On one helix of our target sat a phenylalanine, its ring within reach of an antibody, with leucines beside it and asparagines and glutamates nearby. The target was an Smr domain from Metamycoplasma, and the binder was an antibody Fv. Every structure and binding effect I describe was computed, and none was measured.

The target sequence: MFNNRLDLHGKDLNKATAAVLNKLFEFENDEYENILYIICGKGTGTLLLHVEELLEESNYKYYYDDKLSGFVISK

The starting antibody: VH: QVQLQQSGPRLVRPSQTLSLTCAISGDSVSSNGALWSWIRQSPSRGLEWLGRTYYRSRWSNDYAVSVKSRITVNPDTSRNQFTLQLNSVTPEDTALYYCARLELVRSKRNSDYWGQGTLVTVSS VL: QSALTQPASVSGSPGQSITISCTGTSSDIGAFDFVTWYQQHPDKAPKVLLYYVSYRPSGVSSRFSGSKSGNTASLTISGLQAEDQADYHCSSLVNNLKWVFGGGTKLTVL

The two are predicted to dock like this:
């Protein structure tokens, strides 16, 4: 079952990289969910910049949501 | 449908620069999502990813550590192609060279696209 | 030497099932589900057989299946046919978003 939320709070950059890329593949191939949420947390500025770079490299539409402390990604 | 056509010399002398070109049809070299890659194959090393060029608001490159000091991969938007330059070659660089269009995240509909291969011999 | 370990050769008879292993580390196969299998016939470029561990591109027979456990991915070919005789390569992403390949496996159909 596809979970449209990924919580990266507390993950190191290597684990976050793997988690994000695996989730993006699942998201791309899911038939029902059109929105993905990636939660980075407020105290993880390095993680936030890294995740943004991955989203840019993966060519997804996204925006940062301060209340979520993370990204909202759409197909 | 994407097609990749390779060209370049098949014999290169040691210490010279190996240069190959990959012409693209059915896609743009500046296409989002595409990772324009060079991979080589030899009996002793098997398949070996060398590096890539790609466009994400700007051009970027990534290279394998083993060749990073000698390799350059350049796009050419006017000719819709990309090139490999490998400096200071030795006989250990003798291999069958492929260009390829890869993607980081694939959908069920996408596949890799590979050129036909160019056997390059590095020999005196 | 290749970053991913495959057996150098495997063999089987028509109709049998065979499995080719591809063993890496926690930094590649263990971290990512981005395992690709390629089939390569003599004098041809590699062709994607499976991607994302087990997904088949359009046109690839359901006789080819894939799985992964820990740091090892596996390609299984059921109902072995003469035209399956080829080289098989695995690949994976690594933490630095680069690709690594296995050394290749020559499949002989007896």
């Amino acid at each position: 079952m596809f979970n449209n939320r990924l919580d990266l709070h507390g993950k190191d950059l290597n684990k976050a990289t793997a988690a994000v890329l695996n989730k993006l593949f699942e998201f791309e191939n899911d038939e029902y969910e059109n929105i993905l949420y990636i939660i980075c947390g407020k105290g993880t500025g390095t993680l936030l910049l890294h995740v943004e770079e991955l989203l840019e490299e993966s060519n997804y539409k996204y925006y940062y949501d301060d209340k979520l402390s993370g990204f909202v990604i759409s197909k | 449908q994407v097609q990749l056509q390779q060209s370049g010399p098949r014999l290169v002398r040691p210490s010279q620069t190996l240069s190959l070109t990959c012409a693209i049809s059915g896609d743009s070299v500046s296409s989002n999502g595409a990772l324009w890659s060079w991979i080589r194959q030899s009996p002793s090393r098997g398949l070996e990813w060398l590096g890539r060029t790609y466009y994400r608001s700007r051009w970027s490159n990534d290279y394998a550590v083993s060749v990073k000091s000698r390799i350059t991969v350049n796009p050419d938007t006017s000719r819709n192609q990309f090139t490999l330059q490998l400096n200071s070659v030795t006989p250990e660089d003798t291999a069958l060279y492929y260009c390829a269009r890869l993607e980081l995240v694939r959908s069920k509909r996408n596949s890799d696209y590979w050129g036909q291969g160019t056997l390059v011999t590095v020999s005196s | 030497q290749s970053a991913l370990t495959q057996p150098a050769s495997v063999s089987g008879s028509p109709g049998q099932s065979i499995t080719i292993s591809c063993t890496g580390t926690s930094s590649d196969i263990g971290a990512f589900d981005f395992v690709t299998w390629y089939q390569q016939h003599p004098d041809k470029a590699p062709k994607v057989l499976l991607y994302y561990v087990s997904y088949r591109p359009s046109g690839v027979s359901s006789r080819f299946s894939g799985s992964k456990s820990g740091n090892t991915a596996s390609l299984t070919i059921s109902g072995l046919q003469a035209e399956d005789q080829a080289d098989y390569h695995c690949s994976s992403l690594v933490n630095n978003l680069k690709w690594v390949f296995g050394g290749g496996t020559k499949l002989t159909v007896l």

I mark antibody residues HC or LC, for heavy or light chain, numbered sequentially along each; residues without a prefix are the target's. At the outset, that phenylalanine, F25, was surrounded by LC F34, LC Y51, LC Y52, LC Y55 and HC V105. Light-chain loops also covered N14 to N22, while the heavy chain reached E28, N29 and a second patch around E57. At each step, a script made mutations in the best design so far, the parent sequence.

Step one combined LC D33S with LC L97M. The aspartate had rested against N22, hydrogen bonding to it through the backbone, and the leucine had grazed T17, L21, L54 and E57. The variant underperformed in silico. It could not be placed reliably on the target, so there were no contacts to explain why.

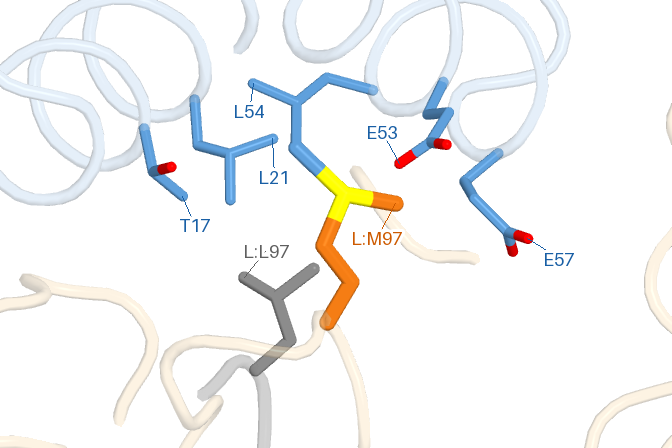
LC L97M near target T17, L21, L54 and E57, with the old side chain gray, the new one orange and target residues blue. The close-ups each come from a single predicted structure, whose polar contacts are dashed; only those that persist from model to model count as bonds in the text.

In step two, that same partner of N22 received LC D33N, while LC N95G removed a side chain that had lain against N14. Predicted affinity stayed about level, and the parent sequence was kept. LC N33 preserved both interactions with N22, suggesting that the charge was dispensable. The glycine made no lasting contact; elsewhere, HC Y54 gained a hydrogen bond to E57 and HC L104 left L21.

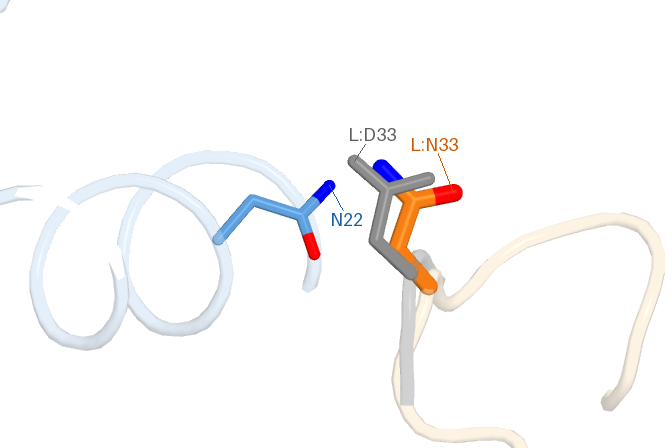
LC D33N beside target N22.

Step three paired LC N95G with LC F32Y, which added a hydroxyl to a ring lying across T17, A18 and L21. This design was predicted to bind worse, and its position on the target was uncertain. Since the glycine had just been tolerated, I suspected the tyrosine: burying a hydroxyl on a largely nonpolar surface can be costly.

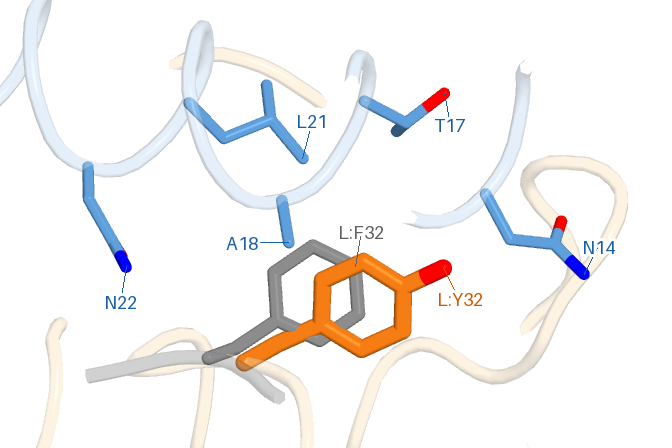
LC F32Y with target T17, A18 and L21.

Step four brought HC R106Q and LC A31T. The arginine had only brushed F25, E28 and N29, and the alanine A18 and N22. The modelled interaction was essentially as strong as before, and neither mutation was retained. Both new side chains remained peripheral. E57 gained a salt bridge with HC R52 and a hydrogen bond with HC Y54, but losses elsewhere, including the backbone bond from LC D33 to N22, may have offset these.

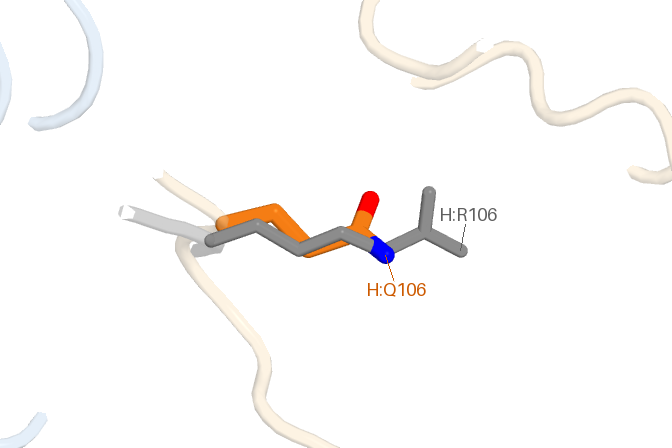
HC R106Q, with no target residue near enough to draw.

For step five, HC R56D accompanied LC F32Y. The arginine had leaned on E56 and E57 and hydrogen bonded to the backbone of E57; the phenylalanine had covered T17, A18 and L21. Predicted affinity decreased. No dependable arrangement emerged, and although an aspartate beside glutamates would plausibly be repelled, the tyrosine might have been enough to account for the drop.

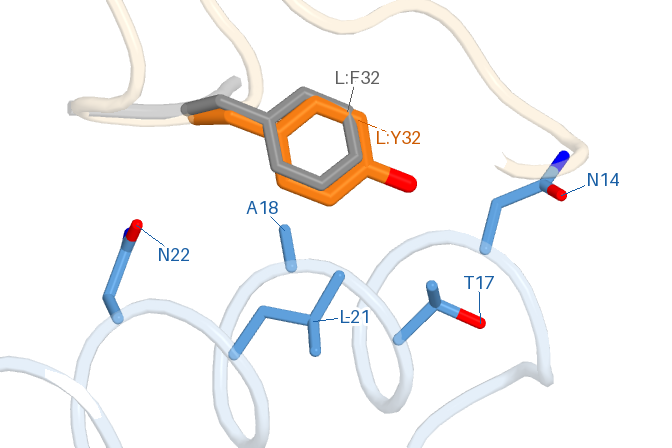
LC F32Y among target N14, T17, A18, L21 and N22.

Step six tried HC R106W, at the fringe of F25, E28 and N29, with LC Y52I, where the tyrosine had met F25 and hydrogen bonded to the backbone of N22. The combination was computed to be unfavorable, with no well-defined complex. Isoleucine offered neither ring nor hydroxyl, which may have mattered, though the tryptophan's bulk was another possibility.

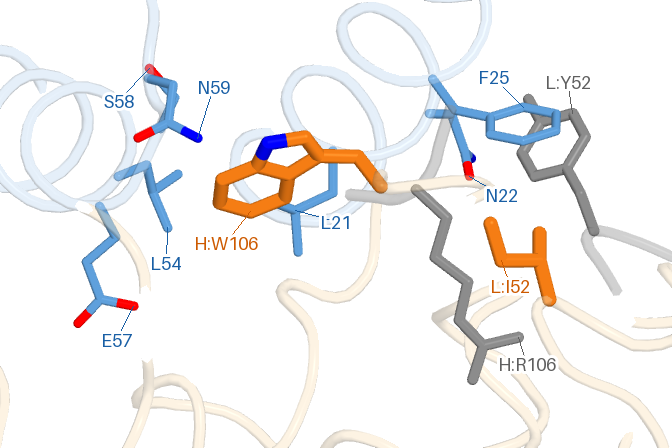
HC R106W and LC Y52I with target L21, N22, F25 and E57.

In step seven, LC Y52R replaced the same neighbor of N22 and F25, alongside LC F32Y over T17, A18 and L21. The modelled interaction got weaker, and the binding geometry was unresolved. Arginine could donate hydrogen bonds, but was perhaps a poor substitute for the ring against F25. Its effect could not be separated from that of LC F32Y.

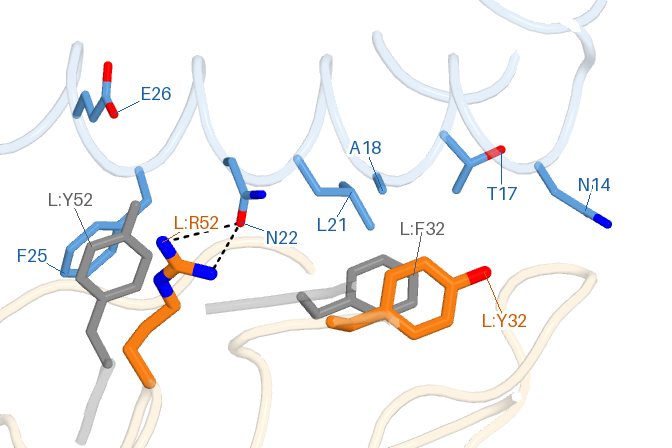
LC F32Y and LC Y52R with target A18, L21, N22, F25 and E26.

Step eight joined HC G33Q, at a glycine in faint contact with N59, to LC Y55S, at a tyrosine set against F25. In silico, it underperformed the parent sequence. Without a trustworthy structure, I could only infer that serine left F25 less covered, or that the heavy-chain loop needed glycine's flexibility.

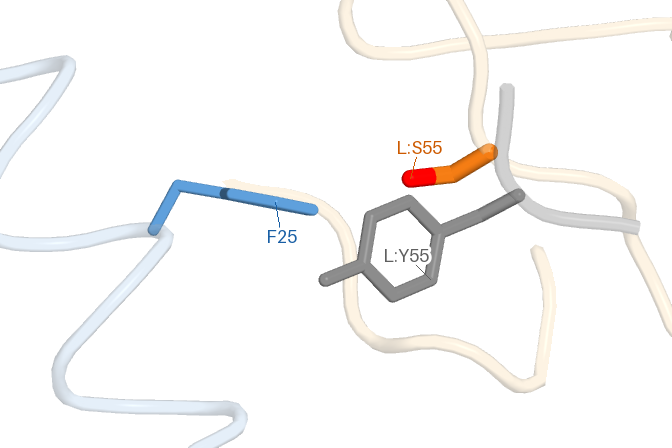
LC Y55S next to target F25.

Step nine made HC Y54I and HC R56E in the second heavy-chain loop. The tyrosine had skimmed E57, and the arginine had engaged both E56 and E57. The pair was predicted to bind worse and yielded no settled placement. Both acidic replacements of HC R56 had now fared poorly, consistent with charge repulsion, although neither was tested alone.

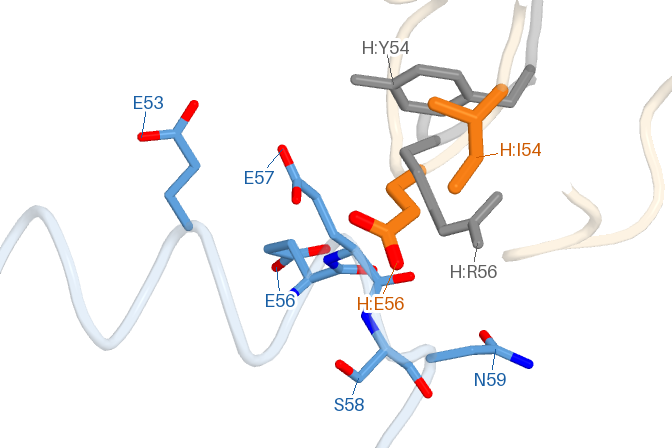
HC Y54I and HC R56E near target E53, E56 and E57.

Step ten coupled HC V105F with LC N95G. The valine had sat against L24 and F25, and the asparagine against N14. Predicted affinity increased, and this variant became the parent sequence. HC F105 kept the valine's partners, while LC G95 just grazed N14 and T17; HC N32 lost its hold on N59, and HC L104 on L21. A larger hydrophobic side chain may have covered L24 and F25 more fully, but the glycine could also have contributed.

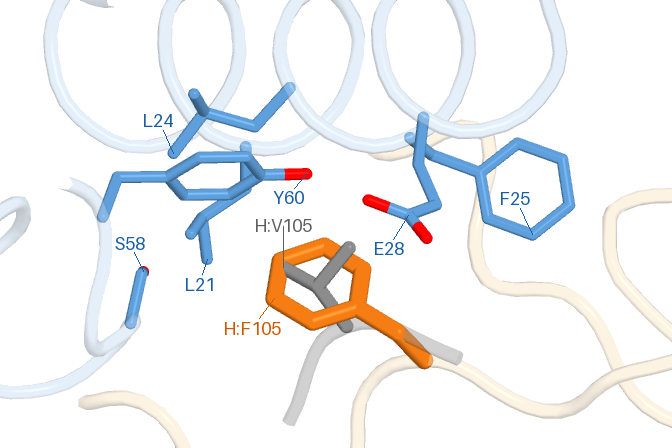
HC V105F with target L21, L24, F25 and E28.

Step eleven added HC L35G, at a position with no consistent target contact, and HC R106L, where the arginine now only brushed F25. The modelled interaction got much stronger, and both mutations were carried forward. HC G35 still made no stable contact, and HC L106 lightly touched L21 and F25.

The notable changes lay elsewhere. Relative to the parent sequence, HC S107 settled against E28, LC F34 settled against F25, and LC D33 gained a hydrogen bond to N22. HC F105 left L24 and now lay on E57, S58 and N59. My reading was that the loops had reseated, perhaps helped by the room glycine left and by an uncharged leucine near a hydrophobic surface. The mutated residues' own contacts did not explain so large a gain.

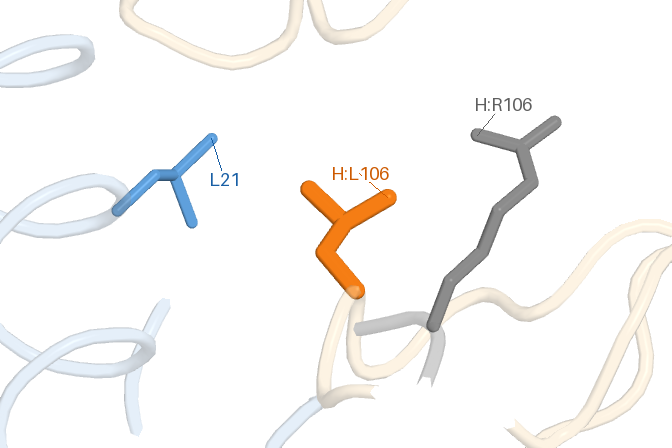
HC R106L near target L21.

Step twelve applied HC F105V, at the ring on E57, S58 and N59, together with LC L93Y, at a leucine on the edge of L21. This was computed to be highly unfavorable, and no reliable complex was found. Valine may have been too short for the ring's new location, or the tyrosine may have crowded the interface.

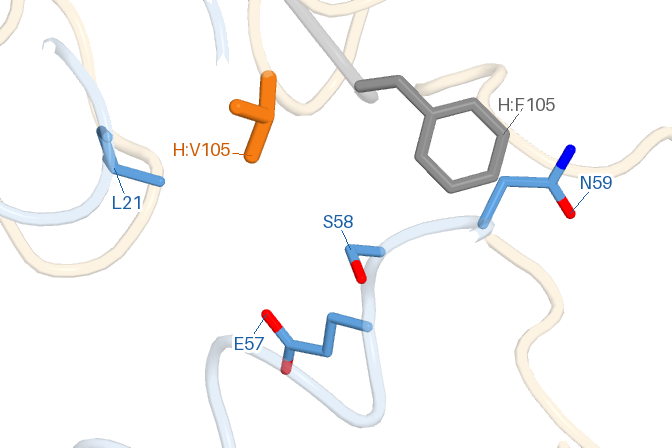
HC F105V with target L21, E57, S58 and N59.

In step thirteen, HC S107R and LC L97W enlarged a serine that rested on E28 and a leucine that by now sat against L21. Predicted affinity decreased sharply. Tryptophan still reached L21, but the arginine, which you might have expected to pair with E28, lost that contact and merely skimmed F25 and N29. Either side chain may have been too large for its place.

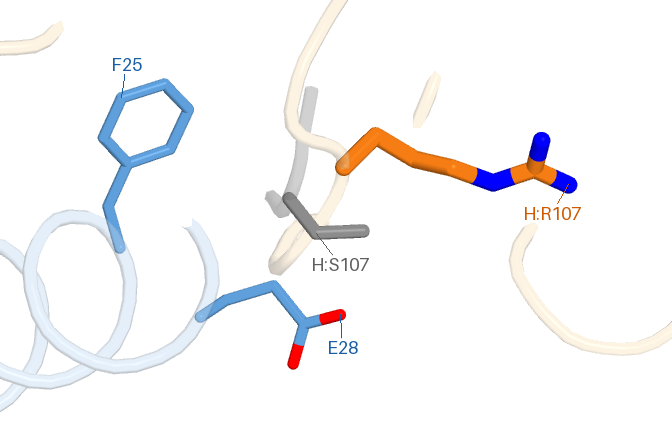
HC S107R beside target F25 and E28.

Step fourteen shrank side chains through HC F105V and LC F32S. The heavy-chain ring had covered E57, S58 and N59, and the light-chain ring T17 and A18. The variant underperformed by a wide margin in silico. Valine lay against L21 instead, and serine kept only A18. HC S107 also lost E28, and LC A31 its backbone hydrogen bond to N22, suggesting that removing the rings had loosened the wider fit.

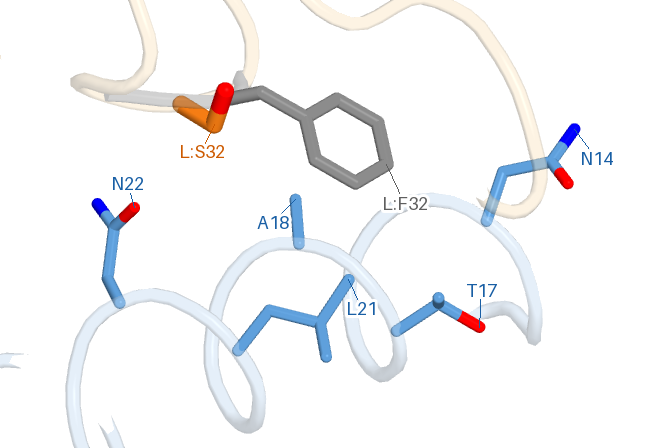
LC F32S facing target T17, A18 and L21.

Step fifteen introduced LC Y51H, at a framework tyrosine against F25, and LC L97Y, at the leucine on L21. It was predicted to bind far worse. LC Y97 actually reached L21, L54 and E57, even hydrogen bonding to E57, but LC H51 made no persistent contact and HC S107 came away from E28. Apparently the added contacts could not make up for those losses.

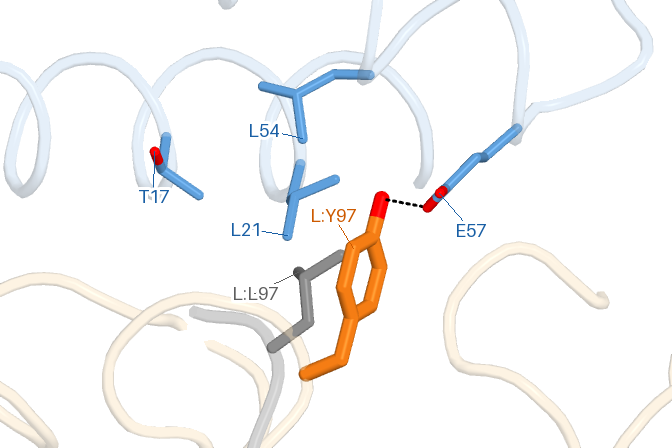
LC L97Y among target T17, L21, L54 and E57.

Step sixteen changed the same partners of F25 and L21, with LC Y51L and LC L97E. The modelled interaction became far weaker, leaving no credible geometry to inspect. Plausibly, leucine could not replace the ring at F25, or glutamate paid a penalty for bringing charge next to L21.

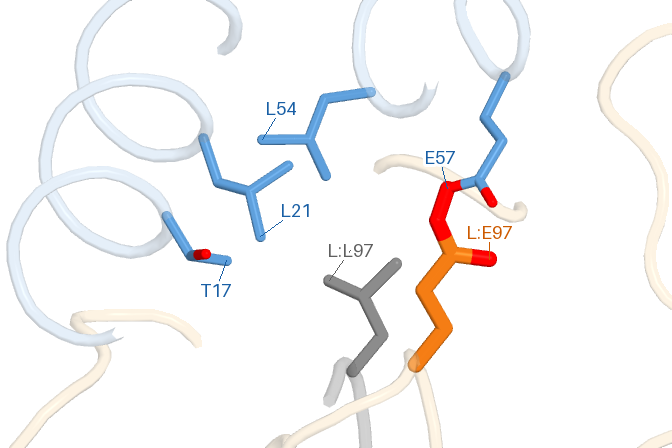
LC L97E near target T17, L21, L54 and E57.

The best design overall was therefore the one from step eleven. It carried HC L35G, HC V105F, HC R106L and LC N95G, had a confidently modelled interface, and was predicted to bind far better than the start.

Its sequence: VH: QVQLQQSGPRLVRPSQTLSLTCAISGDSVSSNGAGWSWIRQSPSRGLEWLGRTYYRSRWSNDYAVSVKSRITVNPDTSRNQFTLQLNSVTPEDTALYYCARLELFLSKRNSDYWGQGTLVTVSS VL: QSALTQPASVSGSPGQSITISCTGTSSDIGAFDFVTWYQQHPDKAPKVLLYYVSYRPSGVSSRFSGSKSGNTASLTISGLQAEDQADYHCSSLVGNLKWVFGGGTKLTVL

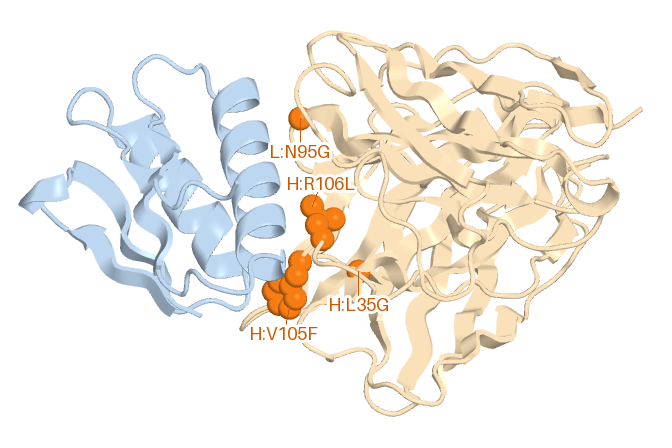
The whole final complex, with the target pale blue, the binder pale orange and side chains that differ from the start as orange spheres.

So what did this target want? Mutations always came in pairs, so preferences at single positions remained inferences. The predictions favored an aromatic enclosure for F25, built from LC F34, LC Y51, LC Y52 and LC Y55, with nonpolar LC F32 over T17 and A18, and LC L97 on L21. They favored hydrogen bonds to N22 from LC A31, LC D33 and LC Y52, the last also bonding to E26. On the heavy chain, they favored positive HC R56 at E57, a large ring at HC 105 along E57 to N59, and small HC S107 at E28, supported by the pairing of glycine at HC 35 with leucine at HC 106.

The changes to avoid, by the same predictions, were acids at HC 56, tyrosine or serine at LC 32, bulkier or charged residues at LC 97 and HC 107, and replacements of the tyrosines gathered around F25.